Designing a minibinder against a recombinase domain

A tryptophan on a loop, its broad ring within reach of a binder helix, is the most distinctive residue of this site. The target is a resolvase/invertase-type recombinase catalytic domain-containing protein from Carbonactinospora thermoautotrophica, possibly just one domain of it.

Target sequence: MIPAIALAGRPTVGRGLDDTLVLPTHPLAVVGYLRSLHWSEQQWQTWERRLRGAAFELGLNLTEIIASRDVSSLTDGCPRINQILDIIRLGQAHGVLTLADYSFAWDREIVRRTVARIRQAGGFVEYVYGRAPLLL

Starting binder, 85 residues: EESEEEEEEEEEFIEEIEFEFEAFQEKIEYLIAKGKITPEELTGKFSRFLKKVLKRVPPDLYKFFKKLSPRFYEFYERILSKLSR

That tryptophan is the target's W106. The binder's first helix runs past it and across an aromatic patch formed by the target's W39, W47, Y102 and Y129. Every structure and every change in binding here comes from computer prediction, with nothing measured at the bench. Substitutions are always in the binder, and the residues they are said to touch belong to the target.

1. Problem: What does Y to K at position 30 do? This first-helix tyrosine rests against the target's L37, V71, L74 and W106. Solution: Computed binding goes down sharply, and the candidate has no reliable placement on the target. A flexible, positively charged chain is probably a poor replacement for a ring on this greasy patch.

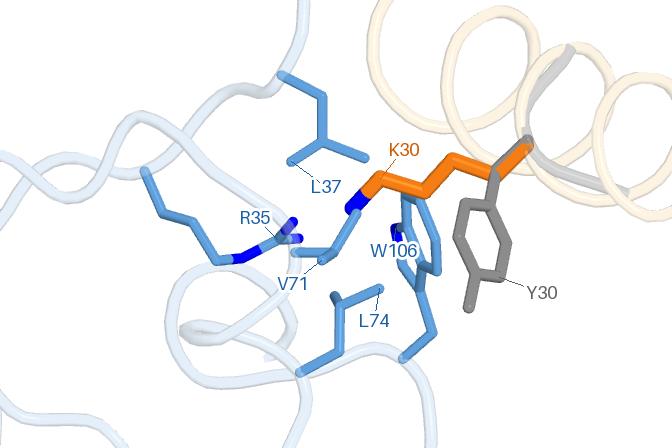
Y to K at position 30, overlaid on the earlier pose near L37, V71, L74 and W106, with the old side chain gray, the new one orange and target residues blue. These views use one predicted model apiece and draw its polar contacts as dashes; the discussion ignores those that don't recur across predictions.

2. Problem: In the second helix, R56 only grazes the target's P133. What follows from R to W at position 56? Solution: The modelled interaction gets weaker, and the binding arrangement becomes uncertain. So marginal a contact does not explain the loss.

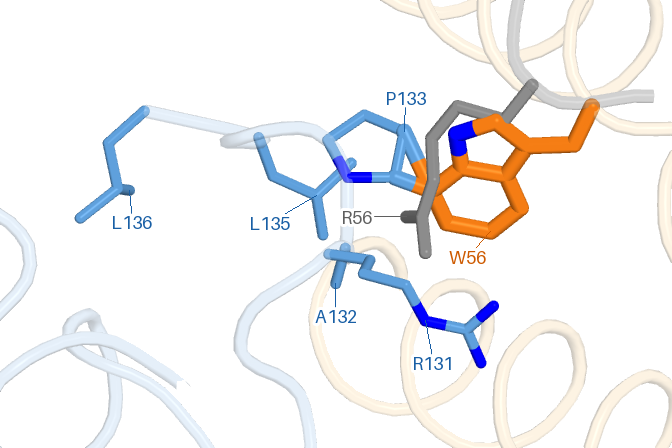
R to W at position 56, with the target's R131, A132 and P133.

3. Problem: How does the design respond to E to Q at position 16, F to L at position 19 and E to R at position 26? E16 touches Y129, F19 nestles among W39, W47, L99, Y102 and Y129, and E26 hydrogen-bonds to S36 and the L37 backbone. Solution: Computed binding falls steeply, leaving no trustworthy pose. Removing the ring and reversing a charge are both plausible causes, but the substitutions cannot be separated.

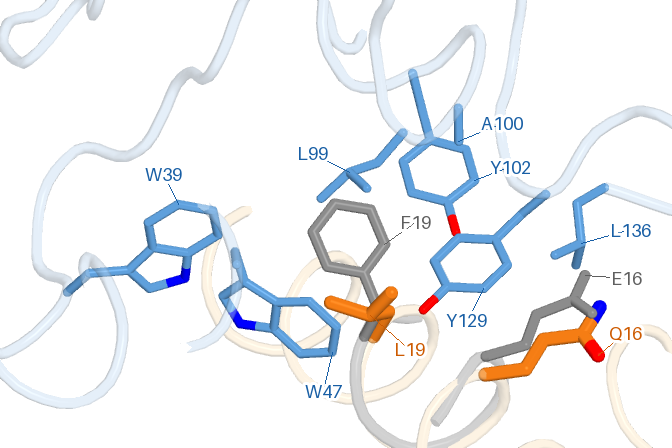
F to L at position 19 and E to Q at position 16, overlaid on the earlier pose near W39, W47, Y102 and Y129.

4. Problem: What comes of E to M at position 16, K to Y at position 27 and K to L at position 55? E16 lies against Y129 and K27 against W106, while K55, in the second helix, has no lasting partner. Solution: The result is a weaker modelled interaction, with no dependable pose to show why. Adding hydrophobic side chains evidently need not help, even beside aromatic residues.

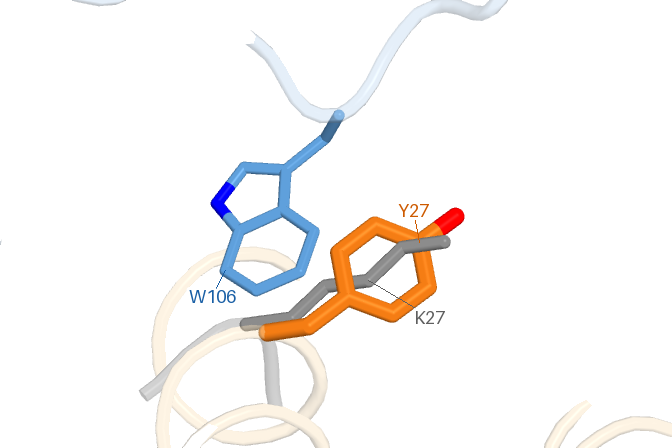
K to Y at position 27, with the target's W106.

5. Problem: What about A to Q at position 23 with E to D at position 26? A23 touches Y102, and E26 hydrogen-bonds to S36 and the L37 backbone. Solution: Computed binding goes up, and this becomes the best design so far. Q23 keeps Y102 and hydrogen-bonds to the side chain and backbone of R35. D26 retains the old bonds and adds the side chain and backbone of H38. Either or both may help by pairing polar groups along this stretch of the target.

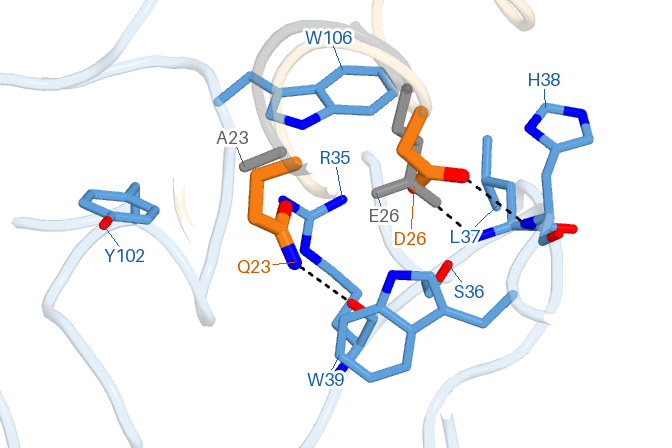
E to D at position 26 and A to Q at position 23, with R35, S36, L37, H38 and Y102.

6. Problem: F19 sits in the aromatic patch, and R56 brushes A132. Where do F to I at position 19 and R to F at position 56 lead? Solution: The modelled interaction gets much weaker, and no convincing pose emerges. Branched isoleucine may fit the patch less well than a flat ring, though position 56 could share the blame.

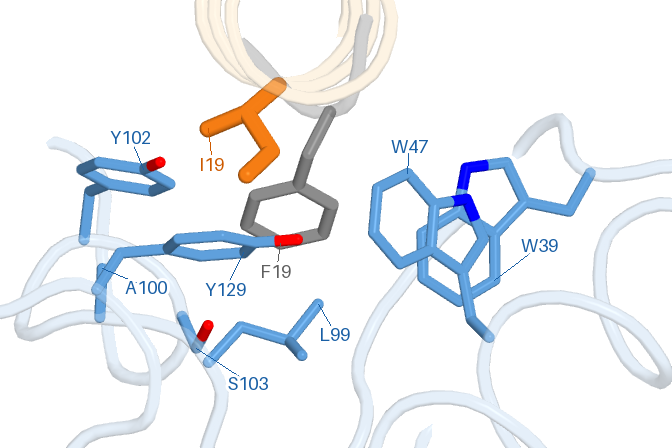
F to I at position 19, with W39, W47, L99, Y102 and Y129.

7. Problem: What is the effect of K to E at position 27 and Y to V at position 30? K27 touches W106 and L136, and Y30 covers L37, V71, L74 and W106. Solution: A large drop in computed binding comes with an unsettled pose. Valine may be too short to span the tyrosine's patch, but the charge reversal at 27 could matter too.

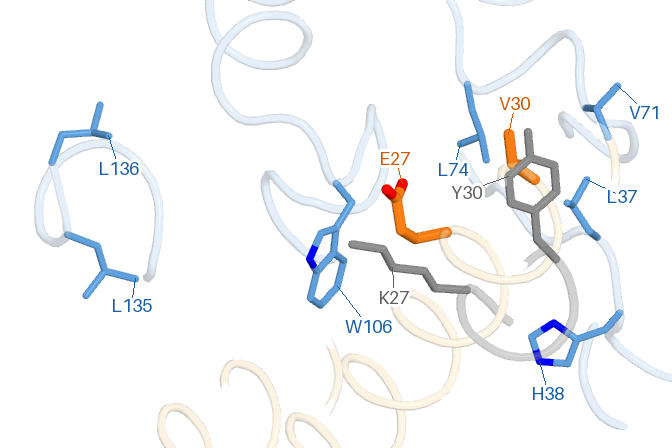
Y to V at position 30 and K to E at position 27, with L37, V71, L74 and W106.

8. Problem: What happens with E to L at position 12, E to D at position 16 and E to R at position 22? E12 forms a salt bridge with R50 but lies near the target's E57, E16 touches Y129, and E22 hydrogen-bonds to Q43 and W47. Solution: Computed binding goes far down, and the binder cannot be placed with confidence. Losing acidic partners for R50 and the nearby hydrogen-bond donors is a possible cause.

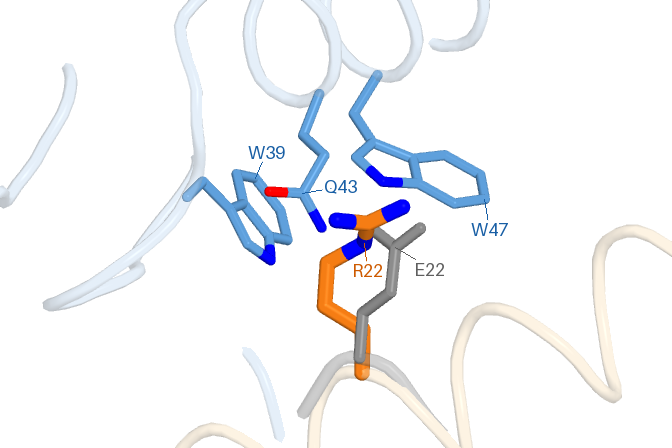
E to R at position 22, overlaid on the earlier pose near W39, Q43 and W47.

9. Problem: How does a candidate fare with E to Q at position 20, D to N at position 26 and K to E at position 52? E20 hydrogen-bonds to Y102, D26 bonds to S36, L37 and H38, and second-helix K52 skims P133, L134 and L135. Solution: The modelled interaction weakens. Q20 keeps its bond, and E52 only skims L134. N26 loses the bond to the H38 side chain and its packing against S36, L37 and W106. This hints that an acid suits position 26, though that substitution is not isolated.

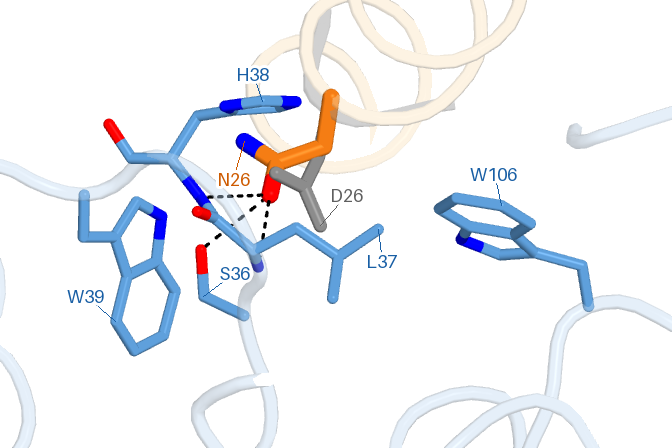
D to N at position 26, with S36, L37, H38 and W106.

10. Problem: The ring of F19 contacts W39, W47, L99, Y102 and Y129. What does F to Y at position 19 change? Solution: The modelled interaction gets stronger, making this the best design so far. Y19 keeps all those neighbors and hydrogen-bonds to S103. The likely benefit is a hydroxyl that finds a partner without disturbing the ring's fit.

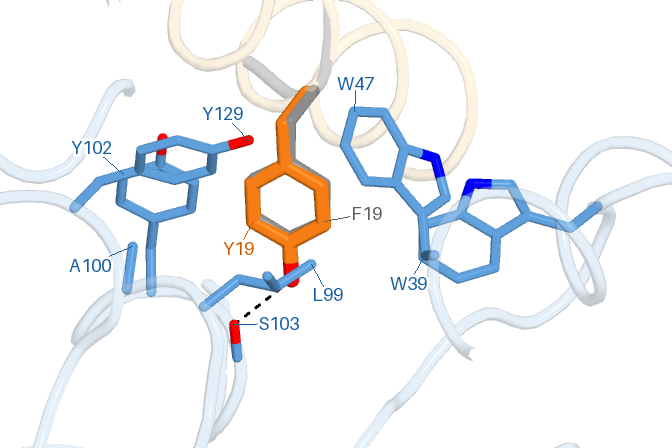
F to Y at position 19, with W39, W47, Y102, S103 and Y129.

11. Problem: What follows Y to V at position 19 with E to Q at position 22? Y19 fills the aromatic patch and bonds to S103, while E22 bonds to Q43 and W47. Solution: Computed binding drops heavily. V19 loses W39, L99 and S103, and Q22 trades Q43 for W39. An underfilled patch is the likelier cause, although both positions change.

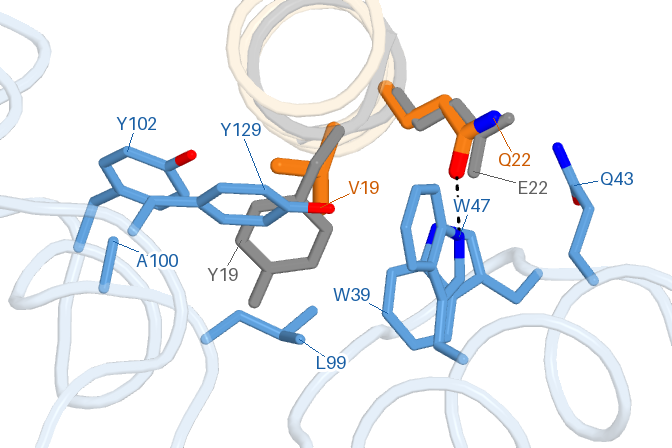
Y to V at position 19 and E to Q at position 22, with W39, Q43, W47, L99 and Y102.

12. Problem: Y30 still lies across L37, V71, L74 and W106. What does Y to E at position 30 bring? Solution: Computed binding goes down. The binder shifts, E30 touches only L37, and the backbone of D26 loses a hydrogen bond to H38. In this pose the acid seems to surrender packing without finding a polar partner.

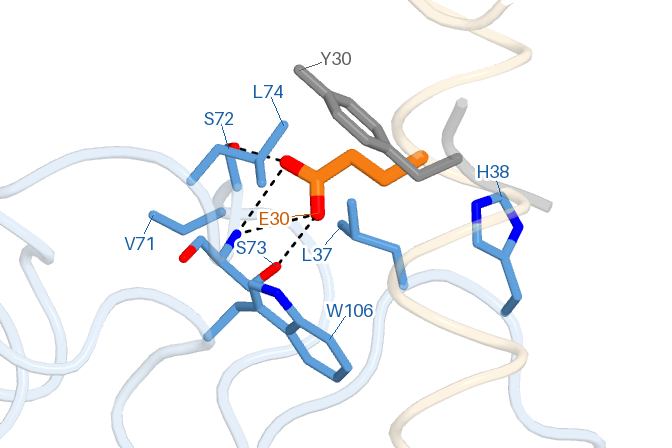
Y to E at position 30, with L37, V71, L74 and W106.

13. Problem: What results from E to M at position 20, D to E at position 26 and K to H at position 27? E20 touches Y102 and L135, D26 bonds to S36, L37 and H38, and K27 leans on W106. Solution: Up goes computed binding, and all three substitutions enter the best design so far. In a shifted pose, M20 spans Y102 and W106, H27 stays on W106, and E26 gives up its H38 bonds but forms a salt bridge with R35. The binder's E22 now bonds to W39 instead of Q43 and W47. Better coverage of W106 and the new charge pair may both contribute.

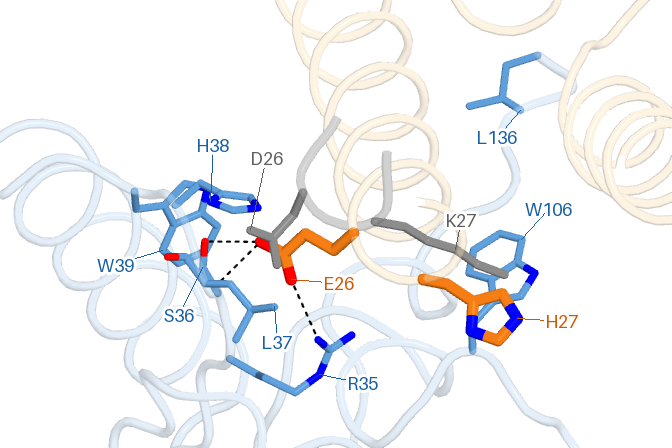
D to E at position 26 and K to H at position 27, with R35, S36, L37, H38 and W106.

14. Problem: With M20 lying against Y102 and W106, what does M to V at position 20 do? Solution: The modelled interaction gets weaker. V20 touches Y102 and L136 but misses W106, and as the pose moves, the binder's K52 loses both Y102 and W106. Methionine's reach probably matters, beyond simply being hydrophobic.

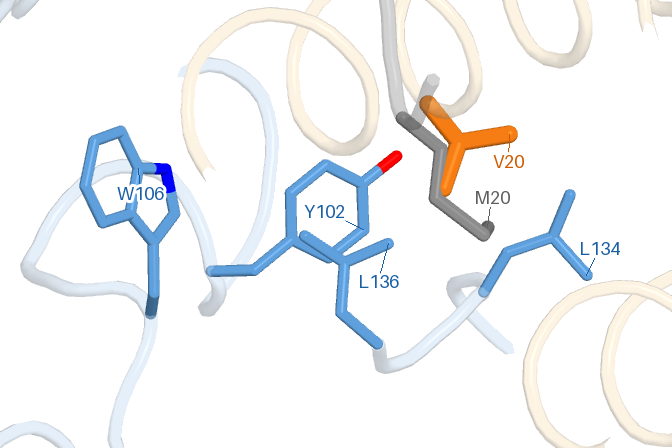
M to V at position 20, with Y102, W106 and L136.

15. Problem: What about E to R at position 12, R to I at position 48 and F to V at position 49? E12 sits at the fringe of R50 and Y129. In the second helix, R48 has no regular partner and F49 touches W106. Solution: Computed binding goes down a long way. R12 puts a positive charge near R50, I48 stays out of contact, and V49 keeps W106, but the binder's K52 loses Y102 and W106. Repulsion and looser second-helix packing are both possible reasons.

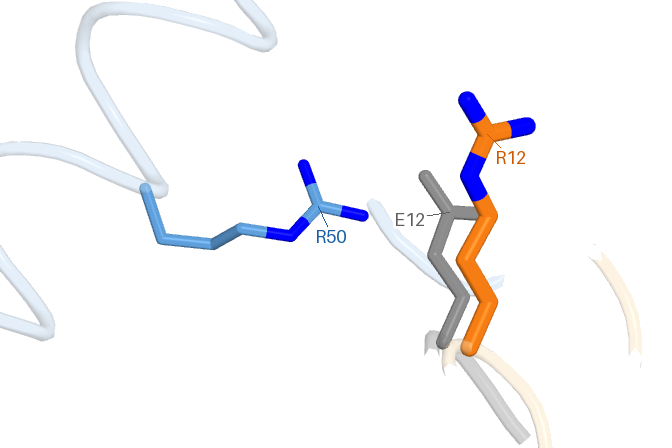
E to R at position 12, with the target's R50.

16. Problem: How do Y to I at position 19, M to E at position 20 and P to I at position 59 play out? Y19 occupies the aromatic patch and bonds to S103, M20 spans Y102 and W106, and P59, in a loop, makes no steady contact. Solution: The modelled interaction is far weaker, and the pose shifts. I19 keeps the packing partners but loses S103, E20 exchanges W106 for L135, and I59 finds no partner. The binder's Q23 also loses the R35 backbone. Touching the same neighbors may not replace a ring's fit, though no single cause is established.

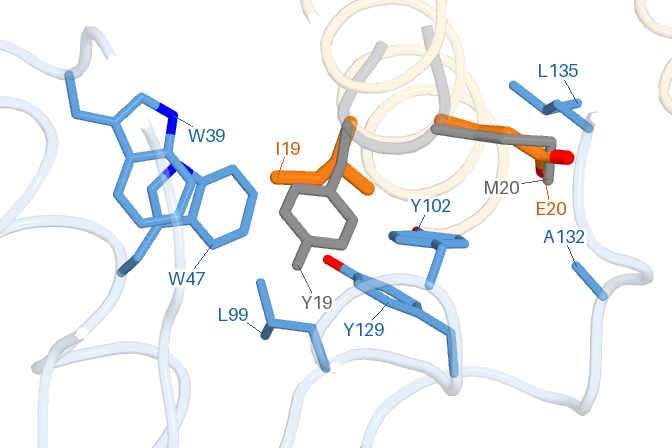
Y to I at position 19 and M to E at position 20, with W39, W47, Y102, Y129 and L135.

17. Problem: What happens with E to D at position 26 and Y to E at position 30? E26 pairs with R35 and bonds to S36 and L37, while Y30 now rests on V71 and L74. Solution: Computed binding holds about level, so the best design so far stays. D26 keeps the salt bridge and adds bonds to H38. Unlike in candidate 12, E30 hydrogen-bonds to S72 and S73, which may compensate for the missing ring.

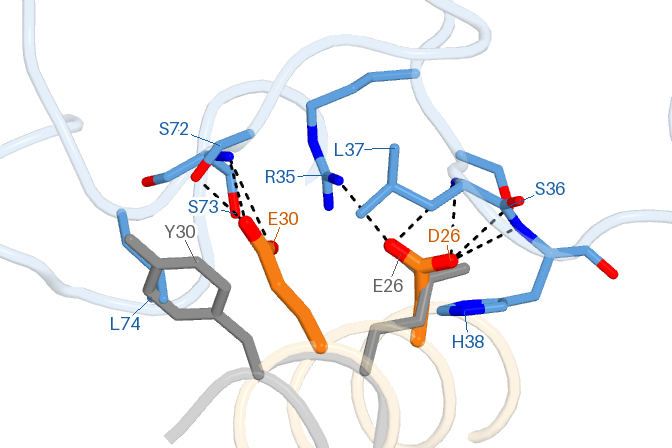
E to D at position 26 and Y to E at position 30, with R35, H38, S72, S73 and L74.

18. Problem: What comes of E to F at position 15, E to I at position 16 and Q to L at position 23? E15 pairs with R50 and bonds to Y129, E16 touches Y129, and Q23 bonds to R35 while touching Y102 and W106. Solution: Computed binding declines. F15 keeps only W47, I16 touches W47 and Y129, and L23 keeps only Y102. The binder's Y19 also slips off W47 and Y129. The added hydrophobic surface apparently fails to repay the lost polar bonds.

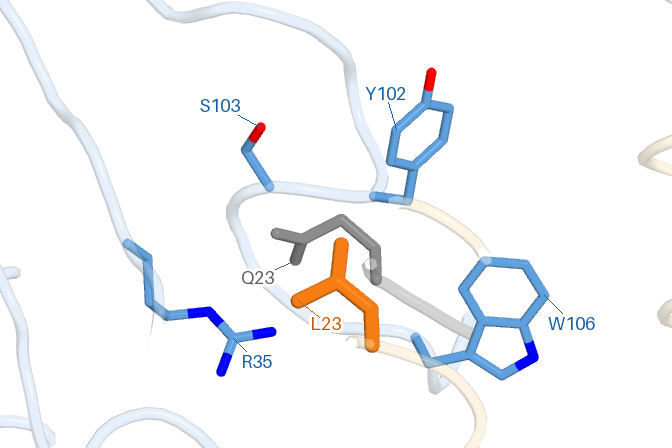
Q to L at position 23, with R35, Y102 and W106.

The best design overall is candidate 13, with a confidently modelled interface and far stronger computed binding than the start. It carries Y19, M20, Q23 and H27, with position 26 back at its original E.

Final sequence: EESEEEEEEEEEFIEEIEYMFEQFQEHIEYLIAKGKITPEELTGKFSRFLKKVLKRVPPDLYKFFKKLSPRFYEFYERILSKLSR

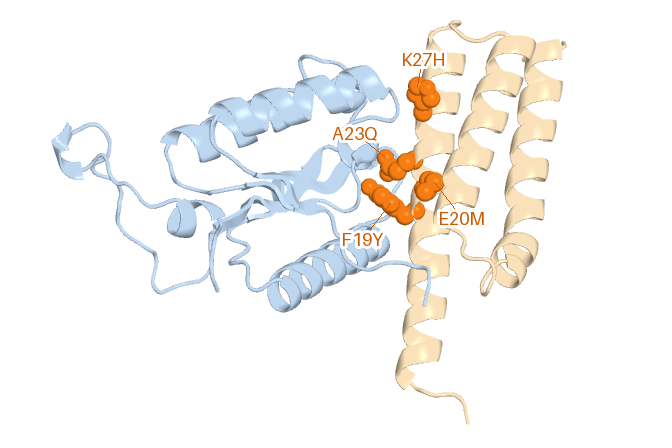
The final complex, with the target pale blue, the binder pale orange and side chains that differ from the start as orange spheres.

What does this target want? The predictions favor a first helix with an aromatic ring at position 19, preferably tyrosine, set among the target's W39, W47, L99, Y102 and Y129 and bonded to S103. They favor a long hydrophobic chain at 20 that reaches Y102 and W106, with the binder's F24, H27, F49 and K52 also covering W106.

Around this core, the favored designs have glutamine at 23 and either acid at 26 for the target's stretch from R35 to H38, and glutamate at 15 facing R50. Position 30 suits tyrosine against V71 and L74, with glutamate tolerated in the design where it reaches S72 and S73.

The predictions argue against lysine at 30, valine at 20 and tryptophan at 56. Less certainly, since these come with other substitutions, they also argue against aliphatic residues at 19, valine at 30, arginine at 12, 22 or 26, and hydrophobic replacements for the polar contacts at 15 and 23.